Variants of a minibinder against a Paraprevotella DUF5024 protein

An exposed β-strand poses a particular chemical problem. Its backbone offers hydrogen bonds to almost any strand that lines up beside it, so a selective partner must also suit the surrounding side chains and loops. On this target, a DUF5024 domain-containing protein from Paraprevotella, those surroundings mix hydrophobic, polar and charged groups. All structures here are computed, and every change in binding is a prediction rather than a measurement.

Target sequence: MKKLLFTLLFMTGFSLAGQSQNSIDRLVEKHSTTGESVFTSAIEREPASQKVIKVVKMLKSKHMNASPFIAAFENESRHANSKLTHSKDKTTLVLTTESKDNVRIYMLKYDPKSKIGIEVTIIVKPNK

Starting minibinder, 91 residues: NPVPEAFRGGPYIMIEVIMPSEWAEEFAREVEPRVPIGSREEEGGNTRFTFFFKSDEEAEEAAEFLNEVIDYLYEKFDNGIQNFPYPYRRR

Backbone model:
């Protein structure tokens, strides 16, 4: 009974600790529980250490305005450790951010005409 | 979300899907026959589903299927097309 209580507490605390890296991460977190979207996260752990070795998050909404996300991608691209690219059809932005510990890959898919509807993907994996 | 005993001590992938609670029953109905639901919790008008897998391949297949169900739910609930054929809109 005490182990179940501790497990629940750790699950909540662990989820929050890894999510607030930059403005894109914060927007995804903010909208993950608003009822306007579907949020998916996948976490892979190394068994011996329980160390998180990969995180994939996805925020999907057919209602959200893409403009705040586009602005966040452009703002984060100004950092020296970041590189922004876009697809040929202009439907996808890809931002790669590298730190000493992790590589973070952010992807925004949106309708360039209406700018309504988004799919944001975040991939975090070890640099080495 | 507590990690099921079968997954402790080995590698695992946890997938968490959070959606408006009004979608939850239909999501569960569409998913349950194919992908076992690890847990289901409600909070503040949203429902959180958790899934556990032992391999990347299983998780990727499940994620693809889960996304198809999510797209279906968007067409059903978002467009007001209760009885219309999918897809709702053509390019």
């Amino acid at each position: 009974m005490k182990k179940l209580l501790f497990t629940l507490l750790f699950m909540t605390g662990f989820s929050l600790a890894g999510q607030s890296q930059n403005s894109i991460d914060r927007l995804v977190e903010k909208h993950s529980t608003t009822g306007e979207s579907v949020f998916t996260s996948a976490i892979e752990r190394e068994p011996a250490s329980q160390k998180v070795i990969k995180v994939v998050k996805m925020l999907k909404s057919k209602h959200m305005n893409a403009s705040p996300f586009i602005a966040a991608f452009e703002n984060e691209s100004r950092h020296a450790n970041s590189k922004l690219t876009h697809s040929k059809d202009k439907t996808t932005l890809v931002l790669t951010t590298e730190s000493k510990d992790n590589v973070r890959i952010y992807m925004l898919k949106y309708d360039p005409k209406s700018k309504i509807g988004i799919e944001v993907t975040i991939i975090v994996k070890p640099n080495k | 979300n507590p990690v099921p005993e079968a997954f402790r001590g080995g590698p695992y992938i946890m997938i968490e899907v959070i959606m408006p609670s009004e979608w939850a029953e239909e999501f569960a109905r569409e998913v349950e026959p194919r992908v076992p639901i690890g847990s289901r919790e409600e909070e503040g008008g949203n429902t959180r589903f958790t899934f556990f897998f032992k391999s990347d391949e299983e998780a990727e297949e499940a994620a693809e299927f889960l996304n198809e169900v999510i797209d279906y739910l968007y067409e059903k609930f978002d467009n007001g097309i209760q009885n219309f054929p999918y897809p709702y809109r053509r390019r």

In the starting model, binder strand 1 pairs with the target, with backbone hydrogen bonds from Y12, M14, E16 and I18 to target R45, I43, S41 and F39, respectively. Binder helices 1 and 2 cover target V38, and helix 2 continues along target K60 to H63. Each design is made from and compared with the reference, the best sequence so far, which is initially the starting one.

The first design carries W23→V in binder helix 1, where the tryptophan rests against target V38. It is predicted to bind worse. No reliable bound arrangement emerges, so the valine's contacts are unknown. A plausible reason is that so short a side chain cannot cover the hydrophobic surface that the indole ring reaches.

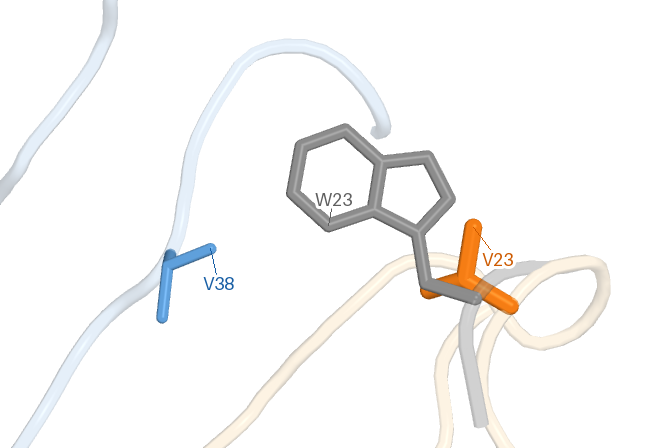
The W23→V mutation beside target V38, with the old side chain in gray, the new one in orange and the target residue in blue. Throughout, dashed lines are the polar contacts of just the one model drawn; a bond that most other predictions lack is treated as absent in the text.

V17→L lengthens a side chain in binder strand 1 that only grazes target V38, F39 and T40. The mutation is predicted to destabilize the complex, and the binder cannot be placed with confidence. Leucine adds bulk and lacks the β-branching that favors strands, and either could disturb the pairing.

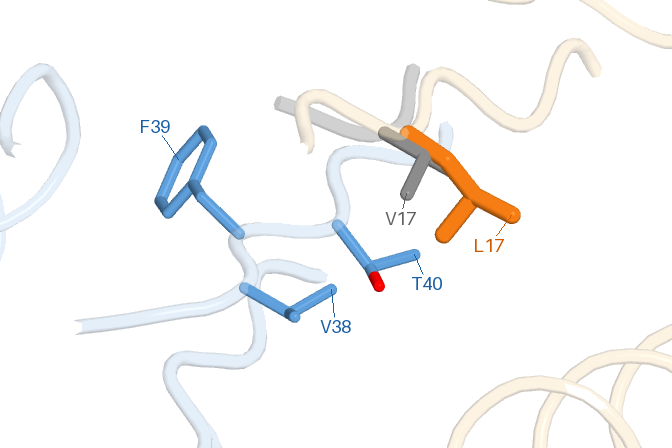
V17→L with target V38, F39 and T40.

Next door, E16→D shortens a binder residue whose backbone pairs with target S41. Predicted binding is about the same, and the reference stays. The backbone bond survives, although elsewhere binder N46 stops packing against target T33. A contact made through the main chain probably depends little on side-chain length.

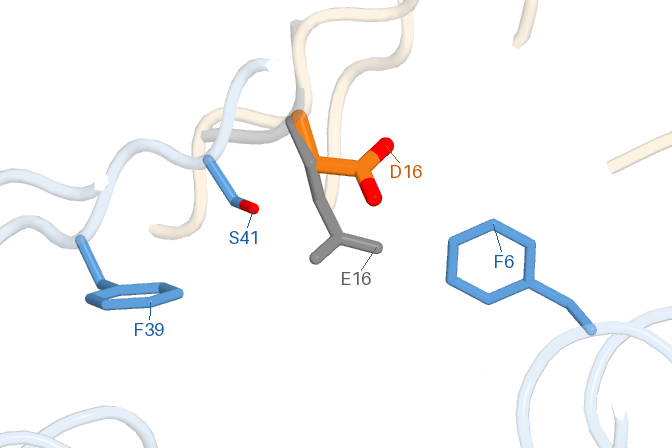
E16→D near target F6, F39 and S41.

Binder I18 both pairs with the backbone of target F39 and packs against that residue. I18→S is predicted to be harmless, but brings no gain and is not kept. Serine preserves both contacts and hydrogen bonds to the backbone of target S32. The binder shifts, bringing its E43 and G45 into contact with target T33, while its N46 switches from the backbone of T33 to that of S32. These polar contacts may offset the loss of hydrophobic bulk.

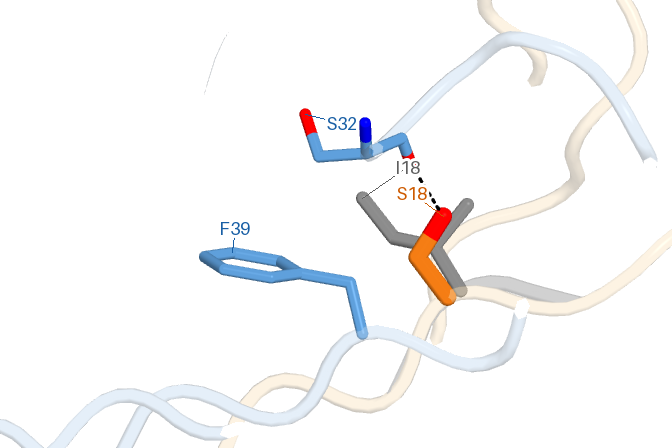
I18→S with target S32 and F39.

P36→D puts a charge in a binder loop where the proline has no lasting contact with the target. The predicted effect is neutral, leaving the reference unchanged. The binder settles a different way, but the aspartate finds no steady partner either, which probably explains the indifference.

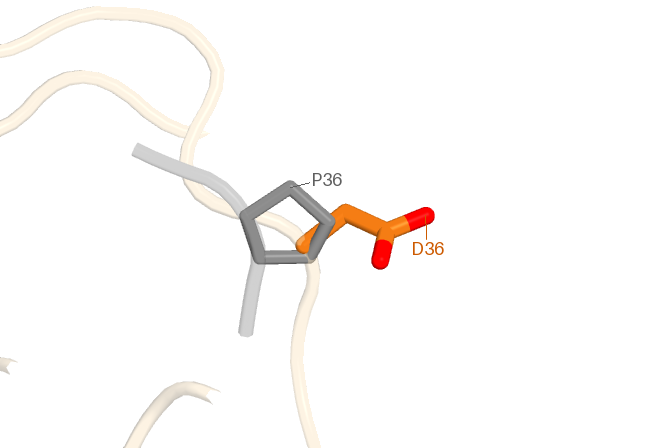
P36→D, with no target residue near enough to be drawn.

Back in binder strand 1, I15→Y replaces the side chain that lies against target A42. This design is predicted to bind worse, and its placement on the target is uncertain. The space opposite the alanine may be too tight for an aromatic ring.

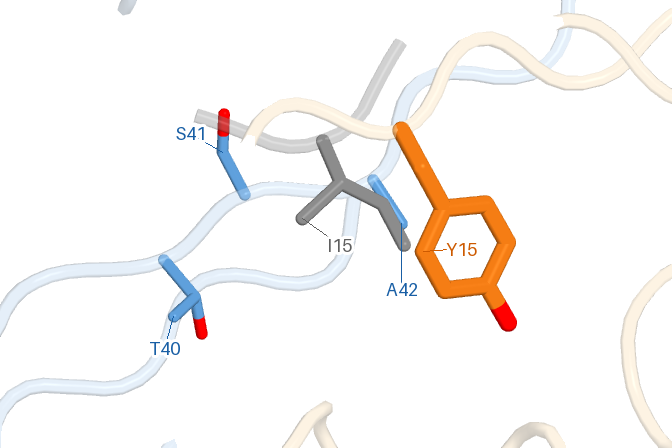
I15→Y opposite target T40, S41 and A42.

D78→H alters binder helix 2, where the aspartate touches and hydrogen bonds to target H63. The mutation is predicted to be harmful. The modelled complex is too uncertain to assign new contacts, but a carboxylate is plausibly a better partner for the target histidine than a second, bulkier imidazole.

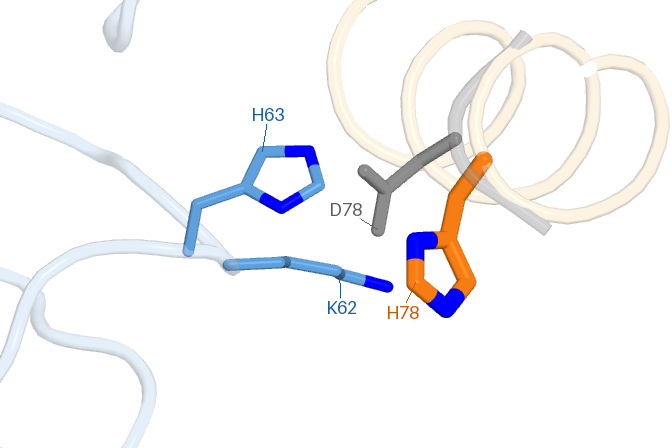
D78→H, overlaid on the reference's pose, with target K62 and H63.

In binder strand 3, N46→R replaces an asparagine that leans on target T33 and hydrogen bonds to its backbone. The change is predicted to stabilize the complex, and this design becomes the reference. Arginine hydrogen bonds to the backbone of target S32, T34 and S37 and lies against T33 and T34. The binder also shifts, so that its P20 meets target E36 and its Y74 packs against target K60. Arginine's reach and multiple donors likely suit a loop lined with backbone carbonyls.

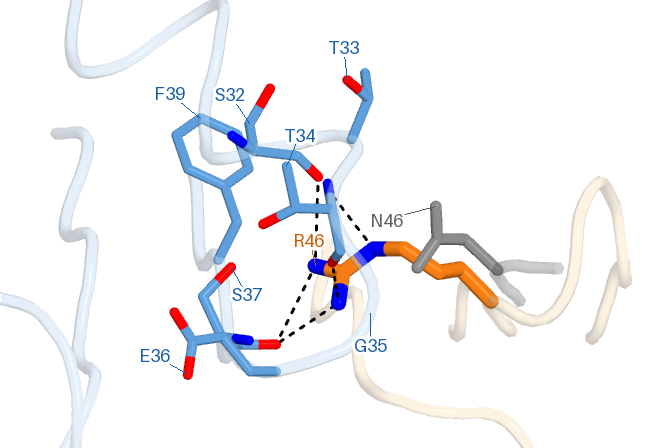
N46→R beside target S32 through S37 and F39.

With R46 in place, I15→W changes the binder isoleucine that sits against target A42. The design is predicted to bind far worse and yields no trustworthy bound structure. Together with the tyrosine result, this suggests that large rings crowd the paired strands.

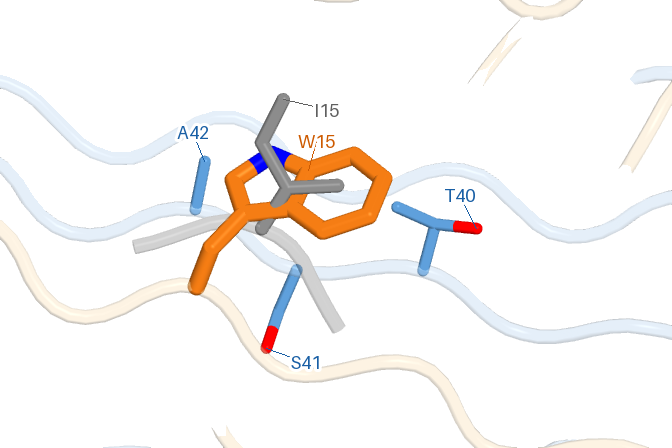
I15→W opposite target T40, S41 and A42.

E75→R reverses a charge in binder helix 2. The glutamate forms a salt bridge with target K62 in the starting model, but only brushes it in the current reference. The mutation is predicted to be harmless, without a benefit, and is not carried forward. Arginine makes no persistent target contact, so this charge pair appears to contribute little.

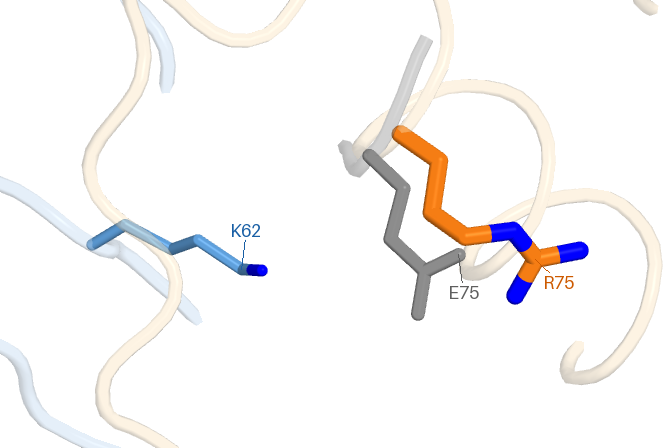
E75→R near target K62.

D56→S, also in binder helix 2, replaces an aspartate lying close to the likewise negative target E44. It is predicted to be helpful and joins R46 in the reference. Serine makes only marginal contact with E44 in this model, so relief of charge repulsion is the likeliest explanation.

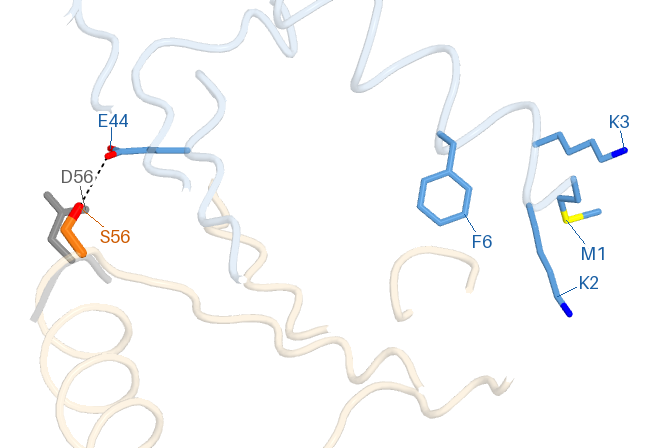
D56→S with target E44 and the N-terminal M1, K2, K3 and F6.

P20→Y changes a proline in binder strand 1 that rests on target E36. The mutation is predicted to destabilize the complex, so the proline stays. Tyrosine packs against target E36 and S37 and hydrogen bonds to the backbone of both, and these added contacts do not explain the result. Proline's restraint of the binder backbone may be worth more than they are.

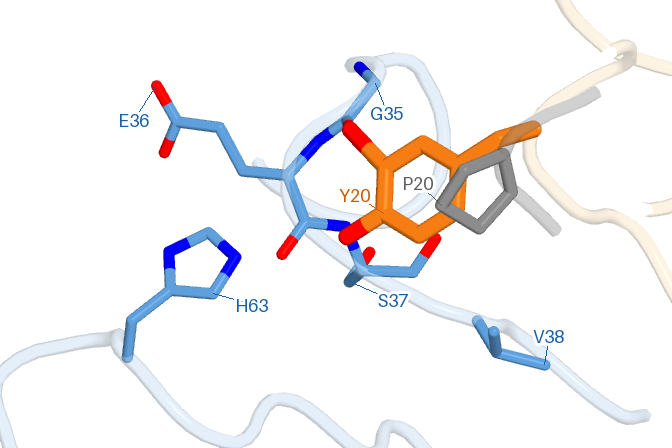
P20→Y beside target G35 through V38 and H63.

I13→V trims a carbon from the binder strand 1 residue lying against target E44. This design is predicted to bind better and becomes the reference, retaining R46 and S56. Valine touches the same glutamate, so the contacts offer no clear cause. It may simply fit more easily while keeping the β-branching that suits a strand.

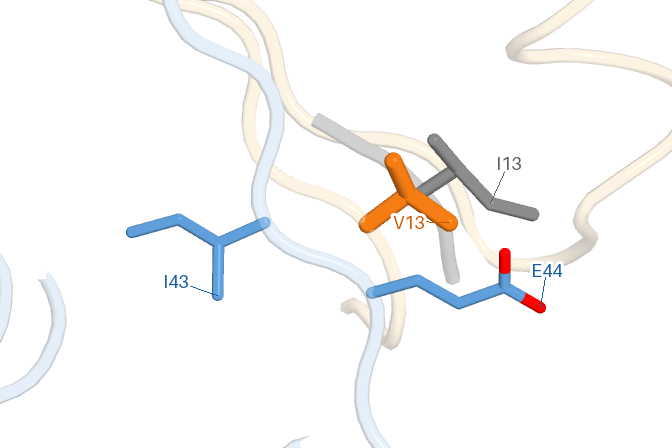
I13→V with target I43 and E44.

S56→R replaces the binder serine, which in the current reference hydrogen bonds to target E44. Predicted stability is essentially unchanged, and serine is retained. Arginine packs against E44 and forms a salt bridge with it, but also approaches the positive target K54. Attraction and repulsion may cancel, consistent with the idea that losing the negative charge is what matters here.

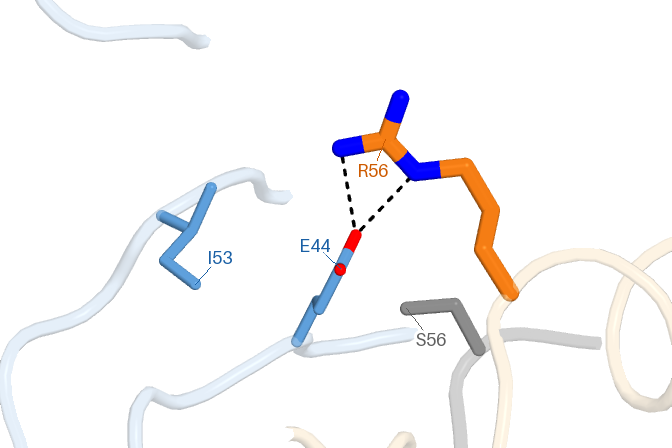
S56→R with target E44 and I53.

Y74→F removes a hydroxyl from binder helix 2. The tyrosine packs against target V38, K60 and K62 and hydrogen bonds to the backbone of target E36 and K60. The mutation is predicted to stabilize the complex and enters the reference. Phenylalanine gives up those hydrogen bonds, keeps the packing and extends it to target S61, while binder R46 regains a bond to the backbone of target T34. The ring may seat better without a hydroxyl that must shed water and find partners.

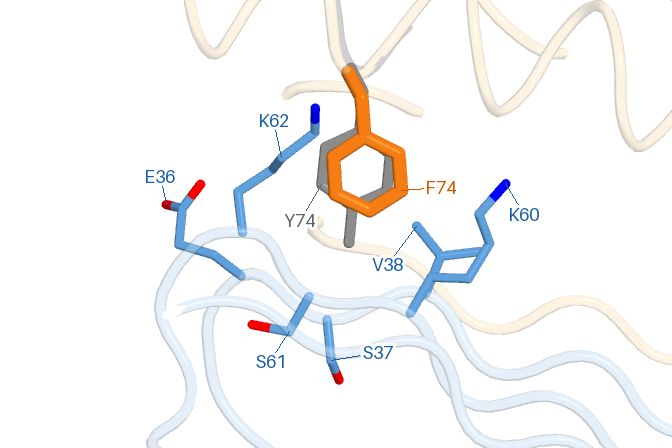
Y74→F among target E36 through V38 and K60 through K62.

I70→L exchanges isomers in binder helix 2, where the isoleucine contacts target V38. The design is predicted to bind far worse, and the reference stands. Leucine still contacts V38, so a lost partner does not account for the large drop. The position of the branch may be critical to packing, either against the target or within the binder.

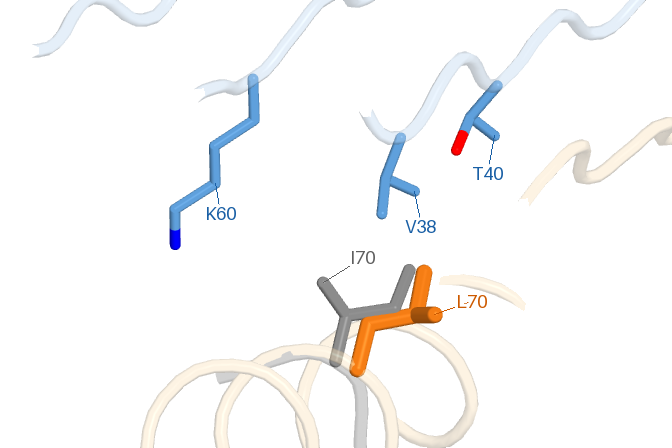
I70→L with target V38, T40 and K60.

The best design of the series combines I13→V, N46→R, D56→S and Y74→F. It is predicted to bind far better than the starting design, and its interface is modelled with confidence.

Its sequence: NPVPEAFRGGPYVMIEVIMPSEWAEEFAREVEPRVPIGSREEEGGRTRFTFFFKSSEEAEEAAEFLNEVIDYLFEKFDNGIQNFPYPYRRR

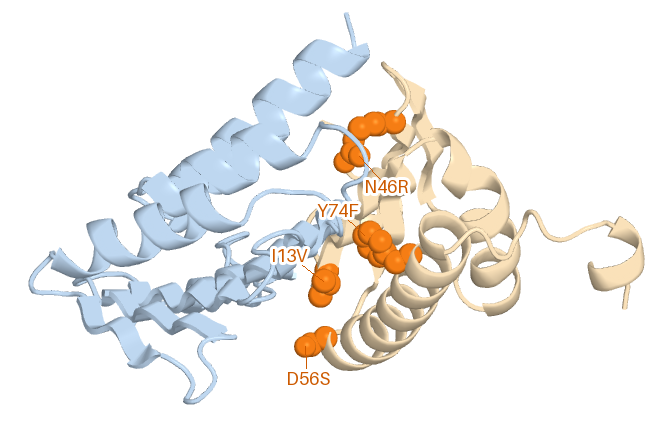
The whole final complex, with the target in pale blue, the binder in pale orange and the side chains that differ from the start as orange spheres.

The predictions favor a binder that pairs a strand with target F39 to R45 through the backbone of its positions 12, 14, 16 and 18. Binder positions 16 and 18 tolerate the shorter side chains tried, whereas the intervening positions do best with compact β-branched residues: valine at 13, isoleucine at 15 and valine at 17. Around target V38, they favor a closely fitted hydrophobic cover of binder W23, I70 and F74. At the polar margins, they favor arginine at binder position 46 to engage the backbone of target S32 to S37, aspartate at 78 to meet target H63, and a side chain without negative charge at 56, near target E44.

In the binder, the predictions argue against large aromatics at 15, leucine at 17 or 70, valine at 23, histidine at 78 and tyrosine in place of P20. They show little preference between the residues tried at 36 and 75. An extra hydrogen bond or salt bridge does not by itself improve predicted binding, so each is best weighed against side-chain fit and the neighboring charges.